One aspartate on a helix of the target takes hydrogen bonds from three consecutive residues of the starting antibody. The target is a winged helix-turn-helix transcriptional regulator from Desulfitobacteriaceae, possibly just one domain of it, and the binder is an antibody Fv.

Target sequence: MITEDSKIIYKHMMTFMGLFHEKFVQPFRSELAPHSNLKKNHFKIINILFIEKTLTLTEISKALDIEKGSLTSLIDNLVEREMVIRSNDPNDRRKQLISLSPKGQEEMVRIIDFYIDKMSEYLERFEREEVKEFRSNLEKSVDFLKKL

Starting design: VH: QVQLPESGPRLVKPSETLSLTCSVSGESISKGFAQYTWIRQHPGKGLEWIGNISYYGHAEYSPSLKTRLTISIDTSKNQFYLRLNSATAADTAVYYCARTSTDGVFFGFPGETSVVWGQGTTVTVSS VL: DIVMTQSPLSLPVTPGEPASISCRSSQSLPQSKYYSPLDWYLQKPGQSPQLLIYLASFRASGVPDRFSGSGSGTYFTLKISRVEAEDVGVYYCMQEFQQIYTFGQGTKVEIK

That aspartate is D113. Binder residues are marked HC (heavy chain) or LC (light chain), numbered sequentially along each, and unmarked residues belong to the target. Every structure and outcome here comes from computer prediction, not measurement. Each variant is compared with the baseline, the best design so far.

Would a variant with HC Y56H, LC Q31K and LC E96W outcompete the starting design? Yes, the prediction is that it would, and all three swaps enter the baseline. In CDR-H2, histidine keeps tyrosine's contacts with L55 and E59, loses A63 and adds a hydrogen bond to E59. The CDR-L1 lysine, like the glutamine before it, only grazes the target. In CDR-L3, tryptophan trades a salt bridge with K53 for light contact with F50 and K53. Since the swaps arrive together, none can take the credit.

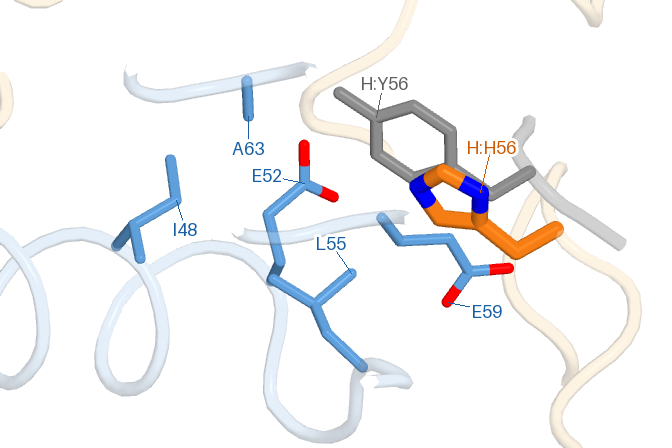
HC Y56H near E52, L55, E59 and A63, with the old side chain gray, the new one orange and target residues blue. Here and below, any dashes link polar atoms that lie close in one sampled model; the text follows the consensus of the predictions, so the two can differ.

Is HC F33H expected to keep, gain or lose binding? It is likely to keep it, so the baseline stands. This CDR-H1 ring lies against I51 and E52 either way. Histidine adds hydrogen bonds to E52, but they may do little more than replace bonds to water.

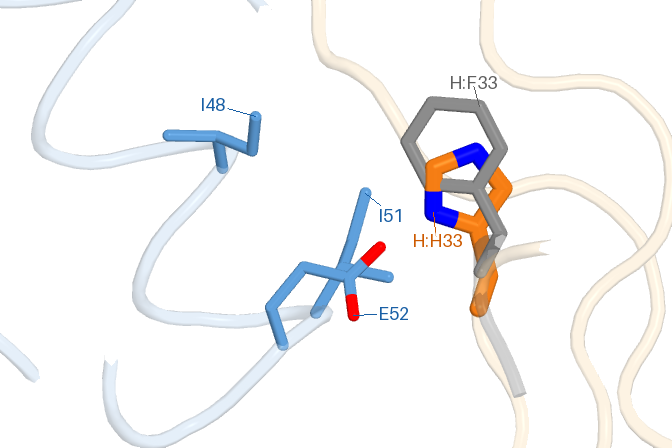
HC F33H beside I48, I51 and E52.

True or false: LC Y35L strengthens binding? True, predicted binding improves, and leucine is carried forward. The CDR-L1 tyrosine touches F50, V109 and I112, whereas leucine settles against I112 and I116, and HC P110 now reaches I112 too. A smaller, branched side chain may fit this nonpolar helix face more comfortably.

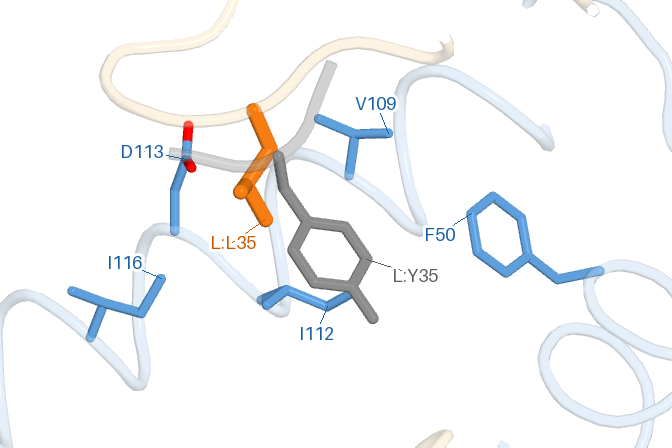
LC Y35L among F50, V109, I112, D113 and I116.

Would restoring tyrosine with HC H56Y beat the baseline? Plausibly not; the two are modelled as evenly matched, and histidine stays. Tyrosine loses the hydrogen bond to E59 but still covers L55 and E59, and also touches E52. That bond therefore seems dispensable.

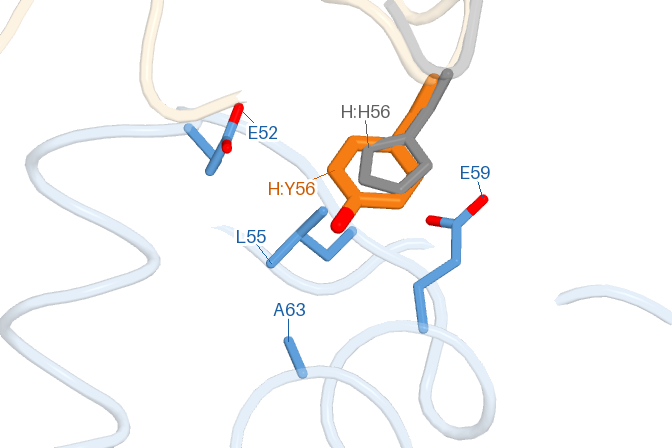
HC H56Y with E52, L55, E59 and A63.

Should we expect HC F33Y to gain binding, lose it or hold steady? It probably holds steady, and the swap is set aside. Tyrosine stays against I51 and E52, though the I48 contact and a backbone hydrogen bond to E52 drop out. The shared ring appears to be enough.

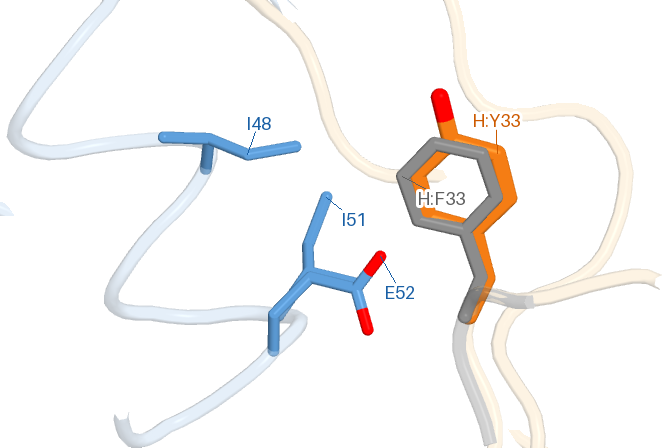
HC F33Y next to I48, I51 and E52.

True or false: HC A34H and HC H56R together tighten binding? False; computed binding is essentially unchanged, and neither is kept. The CDR-H1 alanine brushes E52, while its replacement finds no lasting partner. Arginine exchanges the E59 hydrogen bond for a salt bridge with E52 and still lies along L55 and E59. Pairing charges brings no net gain here, perhaps because two nonpolar contacts are lost elsewhere.

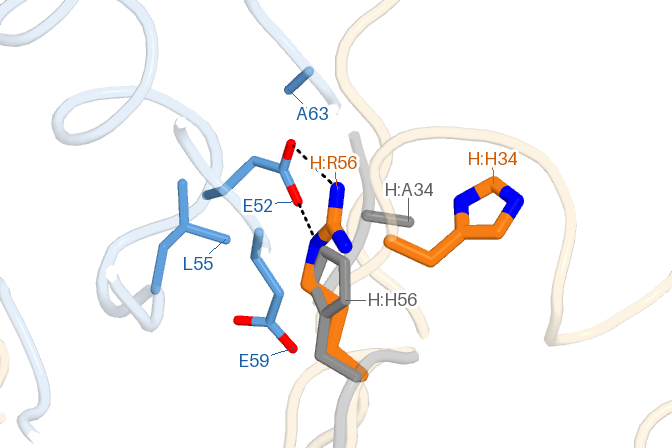
HC H56R and HC A34H, shown with E52, L55, E59 and A63.

Would the HC F107L variant outdo the baseline? Probably not, as the predictions are level, so phenylalanine remains. The CDR-H3 ring rests on V25, whereas leucine merely skims N47. The V25 contact seems to contribute little.

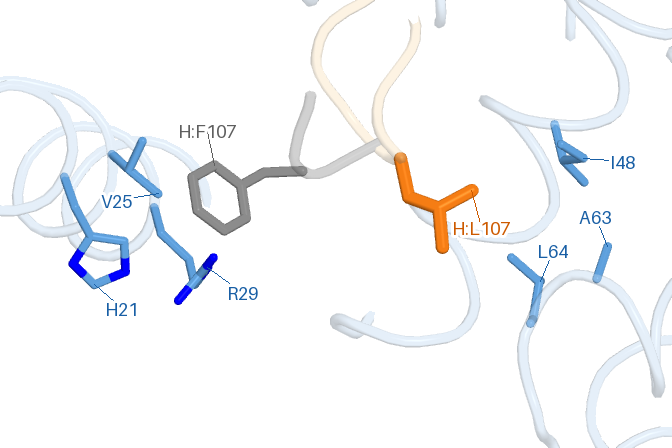
HC F107L amid H21, V25, R29, I48, A63 and L64.

What is expected when HC F33Y is paired with LC P37L? Binding is likely to increase, and both swaps join the baseline. Tyrosine preserves phenylalanine's contacts with I48, I51 and E52. In CDR-L1, proline has no stable contact, but leucine reaches F50, Q105 and V109. Because HC F33Y alone makes no difference to the same baseline, leucine is the probable cause, apparently by covering nonpolar surface that proline cannot reach.

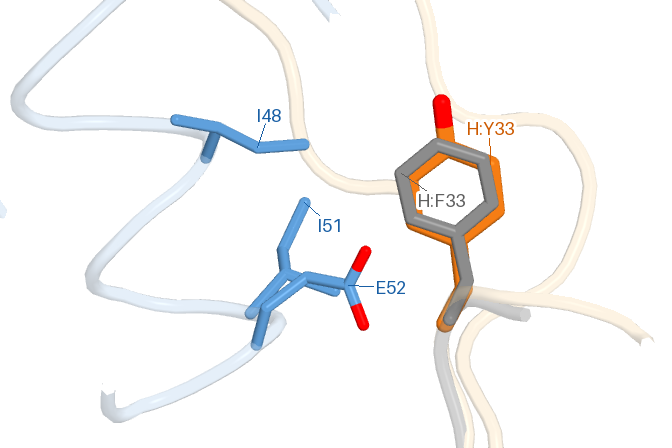
HC F33Y against I48, I51 and E52.

True or false: combining HC F106Q, HC F109K and LC L35I improves binding? False; predicted binding is about the same, and the baseline holds. In CDR-H3, glutamine gives up F20 for a faint touch of M17, and lysine retains Y115 but loses F28. Isoleucine keeps leucine's contacts with V109 and I112, though not D113. The contacts don't explain why losing two aromatic rings costs so little.

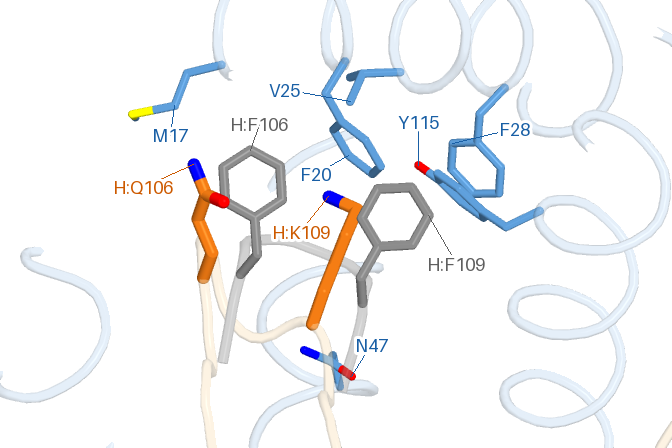
HC F109K and HC F106Q, with M17, F20, V25, F28, N47 and Y115.

Would HC F106W plus HC E112G win out over the baseline? Plausibly not; the model puts them on a par, and neither is adopted. Tryptophan meets F20 more loosely than phenylalanine does. Glycine removes a CDR-H3 salt bridge with K146, but HC D103 forms one instead, which may compensate.

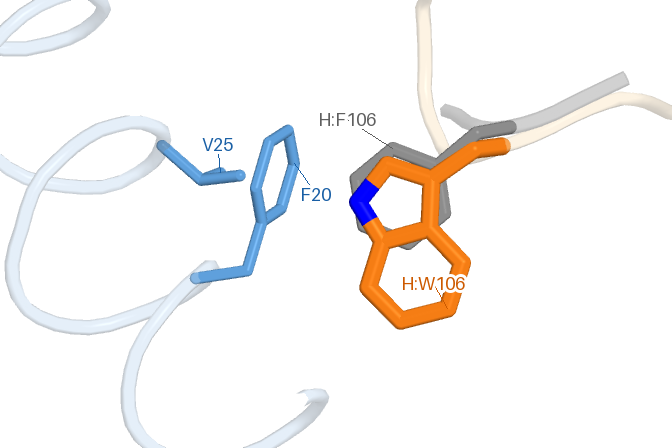
HC F106W near F20 and V25.

Is HC G108L likely to raise binding, lower it or leave it alone? It is expected to leave it alone, so glycine stays. This CDR-H3 glycine just brushes N47 and M108. Leucine lies against R29, F43 and K44, and HC F107 gains a backbone hydrogen bond to N47. Losing glycine's flexibility might offset these additions.

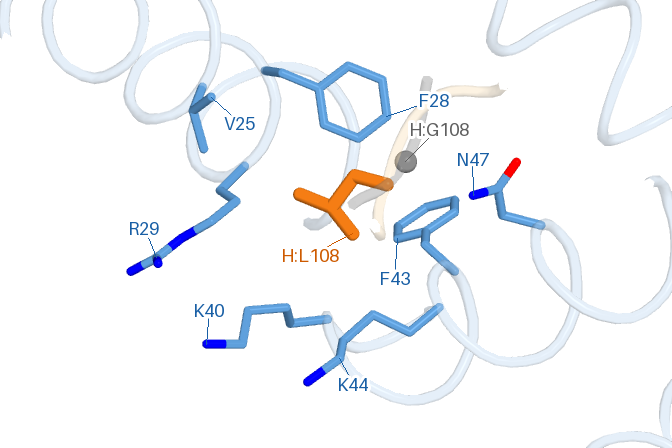
HC G108L among V25, F28, R29, K40, F43, K44 and N47.

True or false: HC H56F with LC K31Q makes binding stronger? False; the prediction hardly moves, and nothing is carried forward. Phenylalanine covers L55 and E59 without histidine's hydrogen bond, and glutamine grazes V109 as lysine does. Both positions seem permissive, which points indirectly to LC E96W for the first gain, although no variant isolates it.

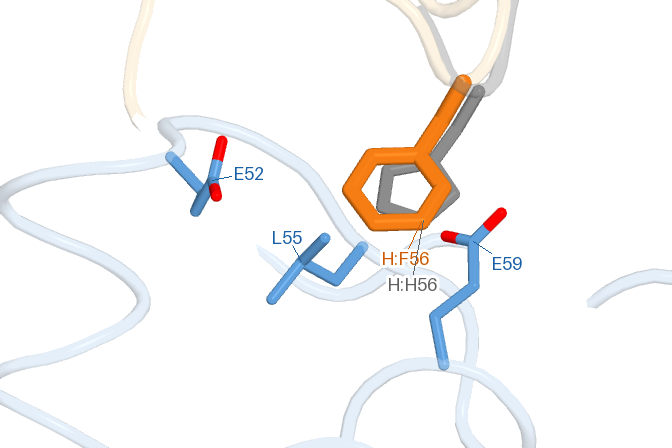
HC H56F beside E52, L55 and E59.

Would a variant with HC D103F, LC P30R and LC S61G outcompete the baseline? No, it is predicted to lose by a wide margin, and it is dropped. The CDR-H3 aspartate and CDR-L2 serine each lightly touch K146, and the CDR-L1 proline sits against E106 and V109. None of their replacements holds a contact. The antibody shifts on the target, parting HC Y33 from I51 and HC Q35 from E52 and K53. Proline may help shape its loop, but the blame cannot be pinned on one swap.

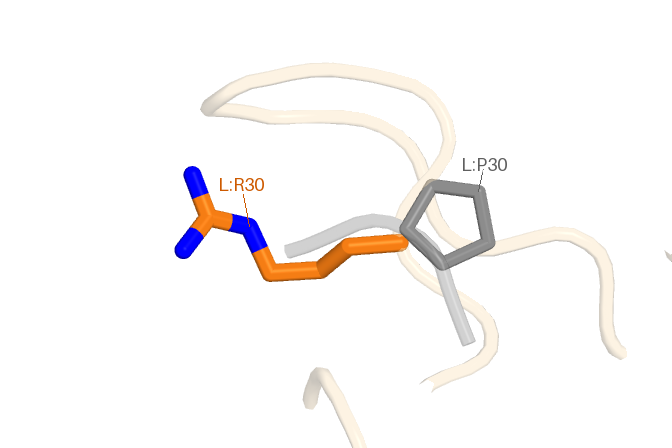
LC P30R, with the old binder overlaid on the new pose and no target residue near enough to draw.

Is HC H58T expected to keep, gain or lose binding? It is likely to lose binding, so histidine stays. This CDR-H2 ring spans T54, E59 and L97 and hydrogen-bonds to E59, while threonine touches only T54. It is presumably too short to cover the same ground.

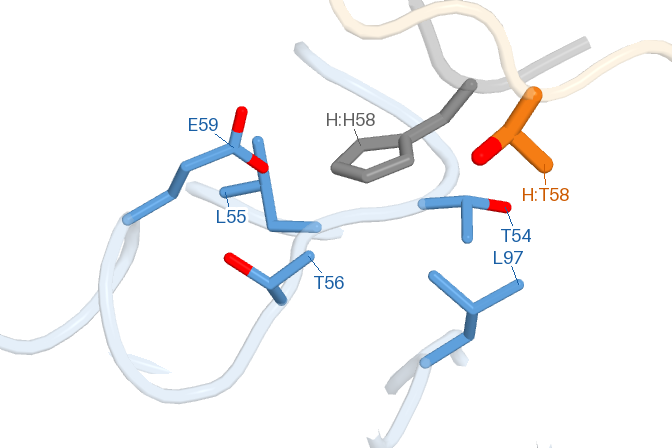
HC H58T with T54, L55, T56, E59 and L97.

The best design overall carries HC F33Y and HC Y56H with LC Q31K, LC Y35L, LC P37L and LC E96W. Its interface is confidently modelled, and its predicted binding is far better than that of the start.

Final design: VH: QVQLPESGPRLVKPSETLSLTCSVSGESISKGYAQYTWIRQHPGKGLEWIGNISYHGHAEYSPSLKTRLTISIDTSKNQFYLRLNSATAADTAVYYCARTSTDGVFFGFPGETSVVWGQGTTVTVSS VL: DIVMTQSPLSLPVTPGEPASISCRSSQSLPKSKYLSLLDWYLQKPGQSPQLLIYLASFRASGVPDRFSGSGSGTYFTLKISRVEAEDVGVYYCMQWFQQIYTFGQGTKVEIK

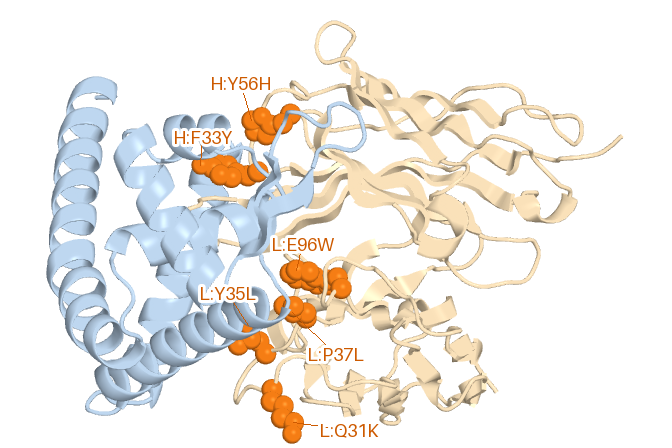
The whole final complex, with the target pale blue, the binder pale orange and side chains that differ from the start as orange spheres.

What does this target want? Above all, the predictions favor well-fitted nonpolar side chains on the surface formed by F50, V109 and I112. That means leucine at LC 37 and leucine, or perhaps isoleucine, at LC 35, with LC W96 alongside at F50. Next door, LC S32, LC K33 and LC Y34 supply hydrogen bonds or a salt bridge to D113 and D117, though no variant tests them.

On the heavy chain, the predictions favor histidine over threonine at HC 58, where reach across T54, E59 and L97 seems to count. HC 33 accepts any of the three rings tried against I51 and E52, and HC 56 accepts several large side chains along L55 and E59. The aromatic residues of CDR-H3 look tolerant of change.

Extra polar bonds to E52 bring no predicted reward. Avoid shortening HC 58, and avoid stripping the contacts of LC P30, HC D103 and LC S61 all at once, which is predicted to shift the antibody and sharply weaken binding.